# A nanobody at the loops, strands and helix of a GLPGLI family protein

A proline in a surface loop marks the site considered here on a GLPGLI family protein from Parabacteroides. Its rigid ring offers a small nonpolar surface, with a helix and a set of strands nearby.

Target sequence: MKYQITFIIFLISLITETGYAQRKSIYLLDDFTQGVVLMKNGAKTNALLNYDGSNRKMKFKQQDEIMILTNTQAIDTVFIASHKFIPYSRNFLEVVEMPNGNLYINWSLRELYKGRQGAYGYANQSTTTTSINTSFYNKGYYKVENPDIMEEINDNDYWFFRTDKPVKFRNEKSLLKLFPGKEELIRIYIKEHNINMKNPEQVIELSNYCMGL

Starting nanobody (VHH) sequence: EVQLVESGGGVVQPGGSLRLSCAASGFTFSKSPMYWYRQAAGIERELIASIYTKGGALYVKSVKGRFTISRDNSENTMYLQMNSLRAEDTGLYYCAKLNPRLPSGRGLSPDDYYYWGQGTLVTVSS

Predicted structure:
């Protein structure tokens, strides 16, 4: 019985991590973590799971291979540790249960290139090859290799599921449109709490405030 | 197994204060968001406060500014400091955490997908 349930994920996830123009994976969790895939038919499967926020794919690890969880229309819910995800369209939304109502996060993670880490303790914005260090040219030093400097960016969409339709926002302007008559209260809250709309934890706080108005 | 034990409830006058505790065991407390619910007579359980692993806290409108949720990860304990208590705060207070063995999460009540303590009764007498 356990083996039959365990292999359901294997049968619905035959696609390895492949794809044209695939971005470097940026995972929501530090590690693939024990979780549960709940199917609409009531079946449950344990798996090592993580969410790839750059490619927007739910992934699992089996026998040291990373695979994409597909056939999302058959999935009810995915639990990874303390995180809960539901399928929506062709993506997954994380469900954040807040005291004043639910927030749904469409995670979108990417990296911005900031430049190359220079040899001898300074940054070099030149982007020639990593095997050629221009520090000698500028200051008489050589550098053989240096890593790229990267910054992770949250470009999330956030959703409320109101009675008959979902609505979304991604910034202050679009959020304010969802709360007519409350805009000044929300602007004041954002200023007083130094809300950064690129910080998901602060957007969760702000969303709970807005839904309590 | 997962155990949640609430304590600190009692009878207080309006305007009074209570501090609730939730002692937790059977899971990695520091990696779990934790929740306080309350249930007044004849009403469904209401999520009133949540605390996340990094200490961020959220409150329902009716308790914001009066209640403070906190956690001590070294003691595996969550707290709810309740000030300026009102008659409508009377009820059974539960701590909760997500139960990942749930059959379904979408559209279900909290009873279906959380571990619960047995609750601690708070009575605000007029």
């Amino acid at each position: 019985m356990k083996y039959q349930i365990t292999f359901i994920i294997f049968l619905i996830s035959l696609i390895t991590e492949t794809g044209y123009a695939q971005r470097k994976s940026i995972y929501l969790l530090d590690d693939f973590t024990q979780g549960v895939v709940l199917m609409k038919n009531g079946a449950k499967t344990n798996a090592l799971l993580n969410y790839d926020g750059s490619n927007r794919k739910m992934k699992f690890k089996q026998q040291d291979e990373i695979m994409i969880l597909t056939n999302t229309q058959a999935i009810d819910t995915v639990f990874i540790a303390s995180h809960k995800f539901i399928p929506y369209s062709r993506n997954f939304l994380e469900v954040v249960e807040m005291p004043n109502g639910n927030l749904y996060i469409n995670w979108s993670l990417r990296e911005l290139y900031k430049g190359r880490q220079g040899a001898y303790g300074y940054a070099n914005q030149s982007t020639t090859t990593t095997s050629i260090n221009t520090s000698f040219y500028n200051k008489g030093y050589y550098k053989v290799e240096n890593p790229d400097i990267m910054e992770e960016i949250n470009d999330n969409d956030y959703w409320f599921f109101r009675t008959d339709k979902p609505v979304k926002f991604r910034n202050e302007k679009s959020l304010l449109k969802l709360f007519p008559g409350k805009e000044e209260l929300i602007r004041i809250y954002i200023k007083e709490h130094n809300i950064n709309m690129k910080n998901p934890e602060q957007v969760i706080e702000l969303s709970n405030y807005c839904m309590g108005l | 197994e997962v155990q949640l034990v609430e304590s600190g409830g009692g009878v207080v006058q309006p305007g009074g204060s209570l501090r609730l505790s939730c002692a937790a065991s059977g899971f990695t407390f520091s990696k779990s968001p934790m929740y306080w619910y309350r249930q007044a007579a004849g009403i469904e359980r209401e999520l009133i406060a949540s605390i996340y692993t990094k200490g961020g806290a959220l409150y329902v409108k009716s308790v914001k500014g009066r209640f403070t949720i906190s956690r001590d990860n070294s003691e595996n304990t969550m707290y709810l400091q309740m000030n300026s208590l009102r008659a409508e705060d009377t009820g059974l207070y539960y701590c909760a955490k997500l139960n990942p063995r749930l059959p379904s999460g979408r559209g279900l009540s909290p009873d279906d997908y959380y571990y619960w303590g047995q609750g601690t009764l708070v009575t605000v007498s007029s």

All structures here are computed, and each change in binding is a structure prediction model's assessment of the interface, not a measurement. Numbering runs sequentially along each chain and follows no antibody scheme. Each mutant is made from, and compared with, the best nanobody so far, called the working design.

At the start, binder residues Leu47, Leu58 and Val60 gather around the proline, target Pro99. In the binder's third complementarity-determining region (CDR3), Leu98 and Leu102 rest on target Phe79, while Tyr114 hydrogen-bonds to target Glu97.

## Around the proline loop

The first mutant changes Ser32 to Tyr in CDR1 and Leu58 to Val in CDR2, and is predicted to improve binding. The serine has no lasting partner, whereas the larger tyrosine lies against target Ala81 and Ser82. Valine keeps the leucine's contacts with target Pro99, Glu205 and Asn208, and trades Met98 for Ile204. Nearby, binder Tyr52 gains contact with target Val96 and a hydrogen bond to the Glu97 backbone. Either mutation could be responsible, and both enter the working design.

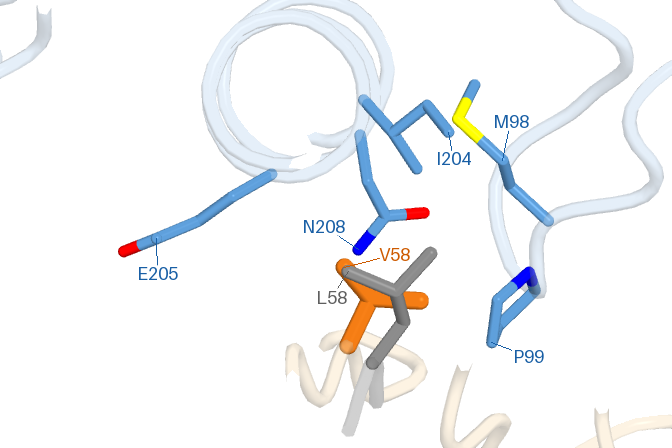
Leu58 to Val beside target Met98, Pro99, Ile204, Glu205 and Asn208, with the old side chain gray, the new one orange and the target's residues blue. Here and below, any dashes link polar atoms that lie close in one sampled model; the text counts only contacts that most of the models share.

With Tyr52 to Arg in CDR2 and Leu102 to Ile in CDR3, the nanobody is far less likely to bind, by the model. In the working design, Tyr52 meets target Val96, Glu201 and Ile204, and Leu102 meets target Lys44 and Phe79. The mutant cannot be placed reliably on the target, so there are no new contacts to explain the loss. Neither mutation is kept.

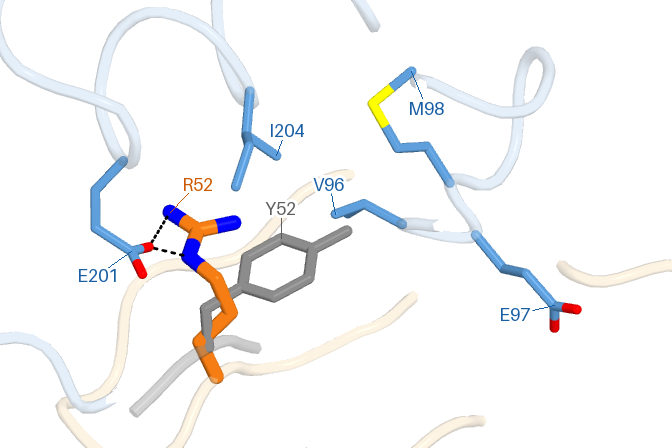
Tyr52 to Arg, with target Val96, Glu97, Met98, Glu201 and Ile204.

## The strands and the Ser82 loop

Leu102 to Ile, now paired with Arg106 to Asn, is predicted to be harmful. Isoleucine still reaches target Lys44 and Phe79, and neither residue at binder position 106 has a steady partner. Binder Lys31 loses its backbone hydrogen bond to target Ser82, but the contacts at the mutated positions do not explain the result. The working design stands.

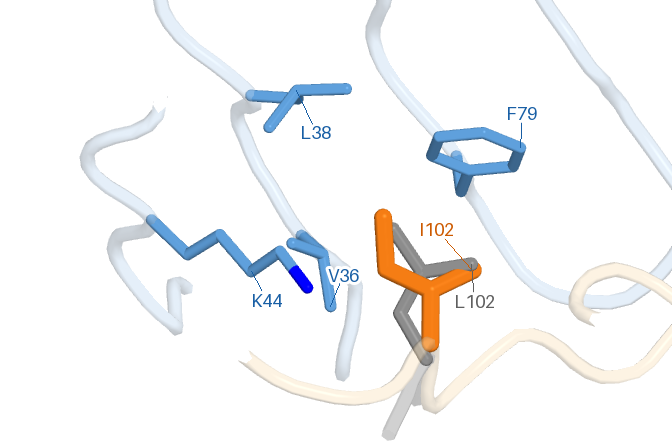
Leu102 to Ile, with target Val36, Leu38, Lys44 and Phe79.

Changing Thr53 to Lys in CDR2 and Leu98 to Val in CDR3 is predicted to impair binding severely. Beforehand, the Thr53 backbone hydrogen-bonds to target Glu201, and Leu98 sits among target Phe79, Ser82, His83 and Lys84. The shorter valine may leave that patch underfilled, but the mutant has no trustworthy bound structure, and the lysine could equally be the cause. Both are dropped.

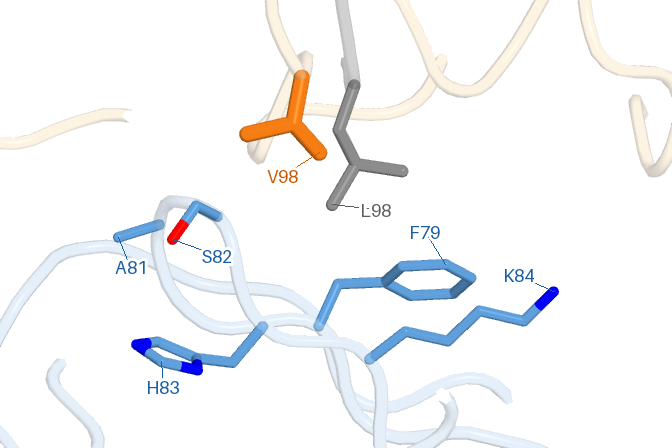
Leu98 to Val, with target Phe79, Ala81, Ser82, His83 and Lys84.

Lys31 to Tyr in CDR1, together with Ser50 to Val in CDR2, makes binding much less likely in the model. Tyrosine only grazes target Ser82, to which the lysine's backbone hydrogen-bonds. Valine presses on target Pro99, which serine merely skims, while binder residues 52 to 54 all release target Glu201. Added bulk at position 50 may push CDR2 off the helix, although its effect is not isolated. This pair is also set aside.

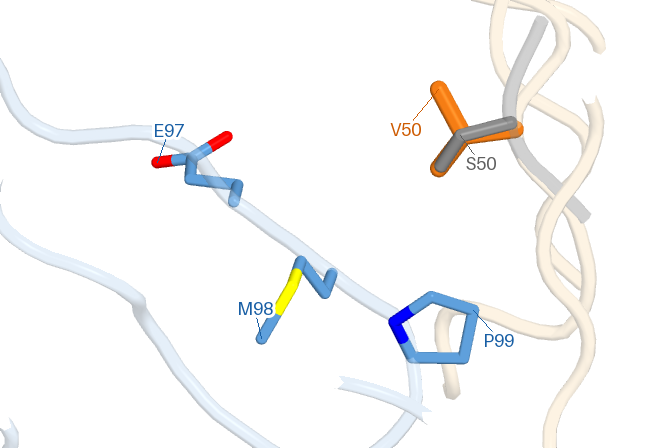
Ser50 to Val, with target Glu97, Met98 and Pro99.

## The helix face

The next mutant combines Pro33 to Asn in CDR1 with Tyr52 to Arg, and is predicted to be helpful. Proline, which cannot donate a hydrogen bond, hardly reaches target Ser82, but asparagine bonds to it through both backbone and side chain. Arginine gives up the tyrosine's contacts with target Val96 and Glu97, stays against Glu201 and Ile204, and forms a salt bridge with Glu201. The backbone bonds from binder Thr53 and Lys54 to that glutamate disappear.

Both mutations are carried forward. Since the same arginine fares badly alongside Ile102, its value may depend on its company, or Asn33 may supply the gain.

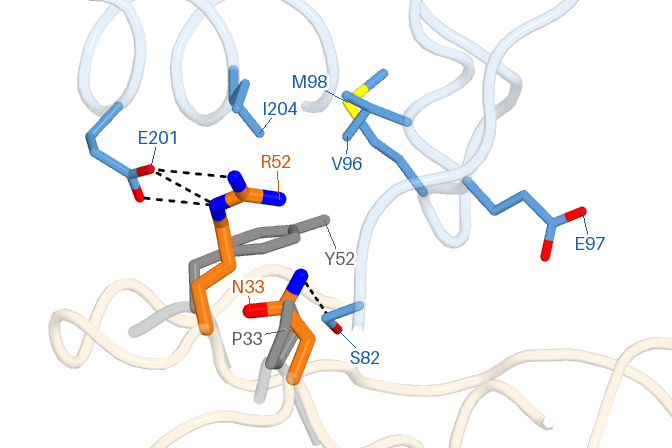
Tyr52 to Arg and Pro33 to Asn, with target Ser82, Val96, Glu97, Glu201 and Ile204.

Tyr32 to Asp and Gly56 to Leu together give a nanobody that is more likely to bind, by the model. Aspartate retains only a faint contact with target Ser82, and binder Asn33 loses its backbone bond there, while binder Pro100 takes up contact with target Ala81. In CDR2, where glycine has no regular partner, leucine lies across target Ile204 and Glu205. Covering the helix's nonpolar surface is a plausible source of the gain, though the aspartate may contribute. Both join the working design.

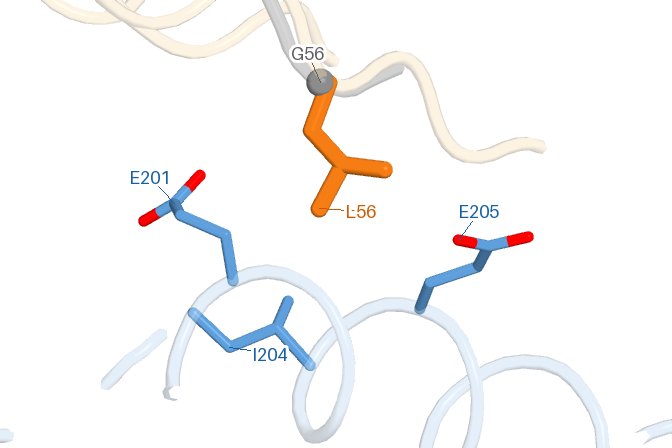
Gly56 to Leu, with target Glu201, Ile204 and Glu205.

## Between the helix and Lys44

Asp32 to Ser, with Ser104 to Glu in CDR3, is predicted to be harmless but no real help. Before and after, position 32 only brushes target Ser82 and position 104 only brushes target Lys44, so the added negative charge yields no salt bridge. Binder Asn33 regains its backbone bond to target Ser82 without evident benefit. The working design is unchanged.

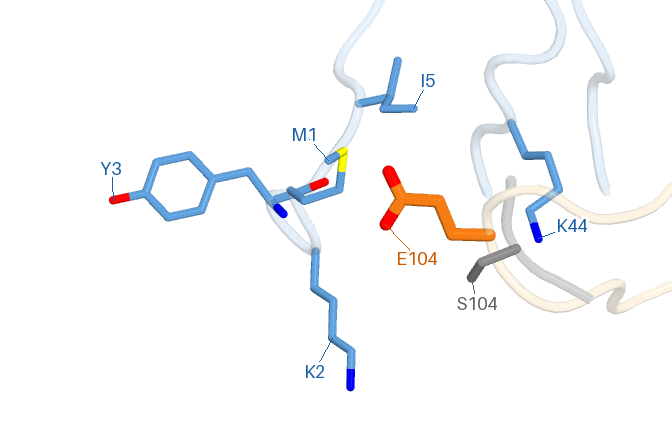
Ser104 to Glu, with target Met1, Lys2, Tyr3, Ile5 and Lys44.

Predicted binding holds about level when Val58 goes to Met and Arg101, in CDR3, goes to Gln. The longer methionine adds target Met98 and Ile204 to the valine's contacts with Pro99 and Asn208. Glutamine loses the arginine's backbone hydrogen bond to target Lys44. The gain and loss may cancel or may both be minor, and neither mutation is adopted.

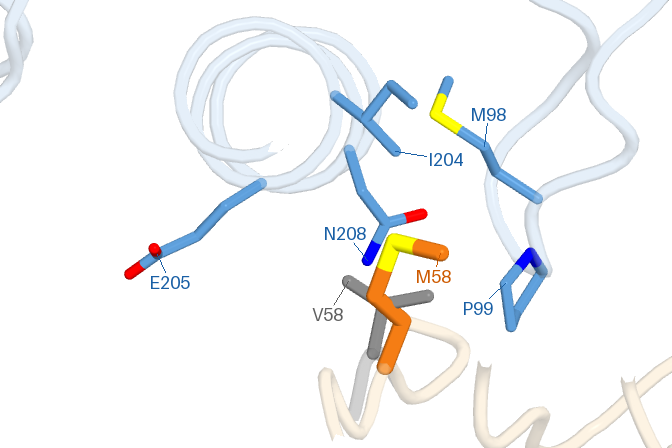
Val58 to Met, with target Met98, Pro99, Ile204, Glu205 and Asn208.

A mutant bearing Leu56 to Val and Arg106 to Gln is about as likely to bind, by the model, and is not retained. Valine stays on target Glu205 and meets Glu201 in place of Ile204, which suggests that the helix accepts more than one aliphatic shape. Arg106 by now hydrogen-bonds to the backbone of target Asn41, and glutamine lets that bond go.

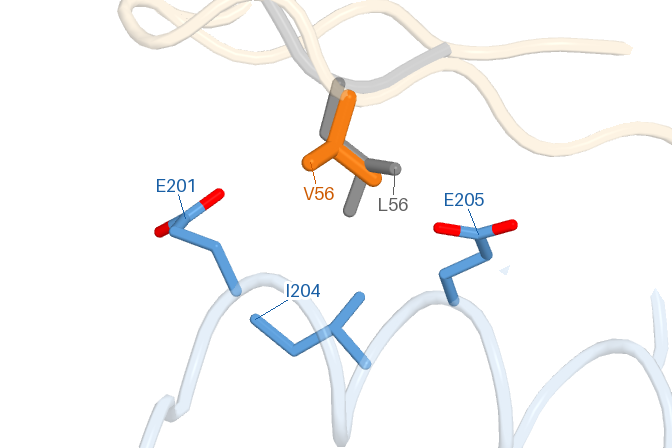
Leu56 to Val, with target Glu201, Ile204 and Glu205.

## The CDR3 rim and its neighbours

Tyr59 to Ser in CDR2, plus Arg101 to Trp, is predicted to be neutral. Serine preserves the backbone hydrogen bond to target Asn208 but not the one to Asn100. Tryptophan forgoes the backbone bond to target Lys44 and spreads its rings over Gln34, Val36 and Asn46. With no net advantage, the pair is left out.

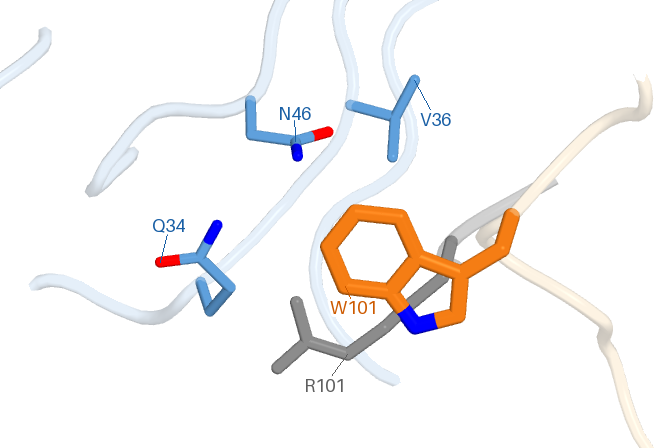
Arg101 to Trp, with target Gln34, Val36 and Asn46.

Mutating Asp32 back to Tyr and Arg101 to Val makes little difference to modelled binding. Tyrosine again leans on target Ala81 and Ser82, while binder Pro100 leaves Ala81, so the two may be alternative covers for one spot. Valine only skirts target Val36 and Lys44. The working design keeps Asp32 and Arg101.

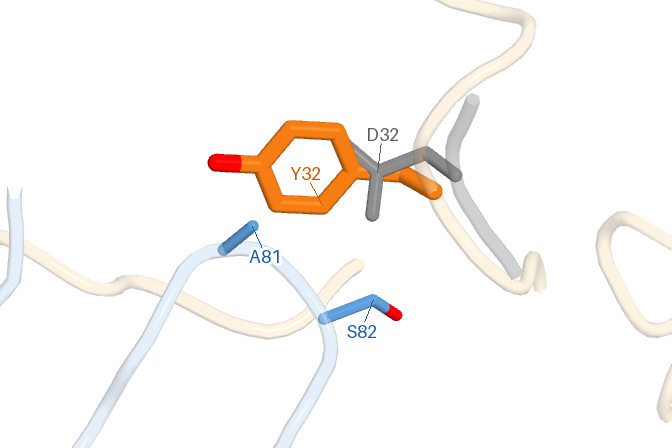
Asp32 to Tyr, with target Ala81 and Ser82.

The adjacent mutations Pro100 to Leu and Arg101 to Met are predicted neither to improve nor to impair binding. Position 100 shifts from target Ala81 to Phe79. Binder residues 101 and 103 lose their backbone bonds to target Lys44, but binder Gly105 pairs its backbone with that of target Gly42. CDR3 seems to find a comparable arrangement, which is not carried forward.

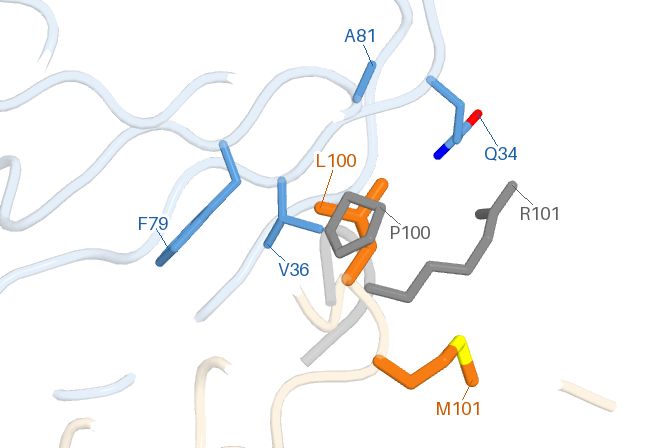
Pro100 to Leu and Arg101 to Met, with target Gln34, Val36, Phe79 and Ala81.

Tyr35 to Phe in CDR1, combined with Arg52 to Lys, is predicted to be very harmful. Tyr35 has only marginal contact with target Glu97, while Arg52 holds the salt bridge to target Glu201. Lysine keeps the charge but lacks arginine's reach and flat hydrogen-bonding head, and phenylalanine lacks tyrosine's hydroxyl. Either difference could matter, and the model settles on no dependable complex that would distinguish them. Both are discarded.

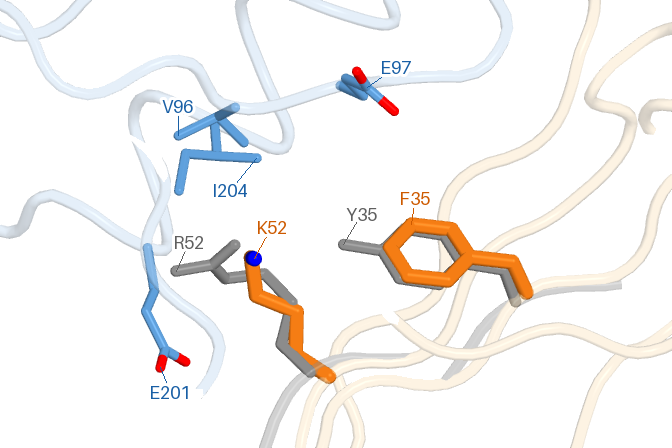
Arg52 to Lys and Tyr35 to Phe, with target Val96, Glu97, Glu201 and Ile204.

Asp32 to Ser with Arg101 to Ser leaves expected binding essentially where it is. Position 32 remains at the fringe of target Ser82, and Ser101 has only glancing contact with target Val36 and Lys44 in place of the backbone bond. Binder Asn33 engages target Ser82 more fully, while binder Pro100 slips off target Ala81. The working design stays.

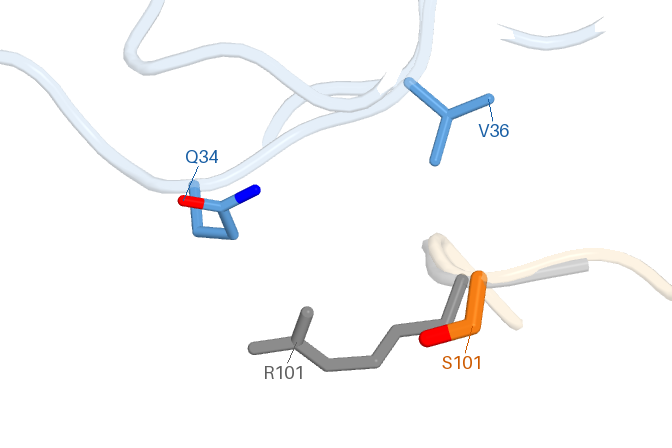
Arg101 to Ser, with target Gln34 and Val36.

## The interface as a whole

The best design of the series differs from the start by Ser32 to Asp, Pro33 to Asn, Tyr52 to Arg, Gly56 to Leu and Leu58 to Val. By the model, it is far more likely to bind than the start, and its interface is predicted with confidence.

Its sequence: EVQLVESGGGVVQPGGSLRLSCAASGFTFSKDNMYWYRQAAGIERELIASIRTKGLAVYVKSVKGRFTISRDNSENTMYLQMNSLRAEDTGLYYCAKLNPRLPSGRGLSPDDYYYWGQGTLVTVSS

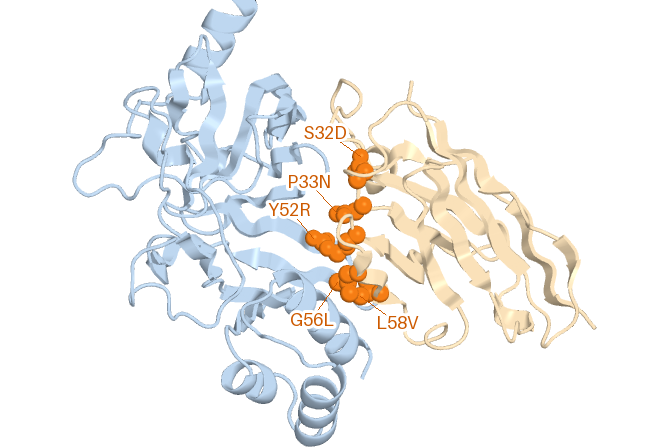
The whole final complex, with the target pale blue, the binder pale orange and the side chains that differ from the start shown as orange spheres.

On the helix, the predictions favor arginine at binder position 52 facing target Glu201, in a design that also carries Asn33 near the target's Ser82 loop. Beside it they favor nonpolar side chains: leucine or valine at 56 against the helix, and valine or methionine at 58, joining binder Leu47 and Val60 around target Pro99. The backbones of binder residues 59 and 61 add hydrogen bonds there. On the strands, they favor keeping leucines at binder positions 98 and 102 against target Phe79.

Binder positions 32 and 101 accept varied sizes and charges, and the changes tried at 100 and 104 also appear tolerated. The predictions argue against isoleucine at 102, since both mutants carrying it fall back. They also disfavor binder Val98 with Lys53, Val50 with Tyr31, and Lys52 with Phe35, although the blame within each pair is unresolved. Near the central contacts, even a substitution that looks conservative calls for caution.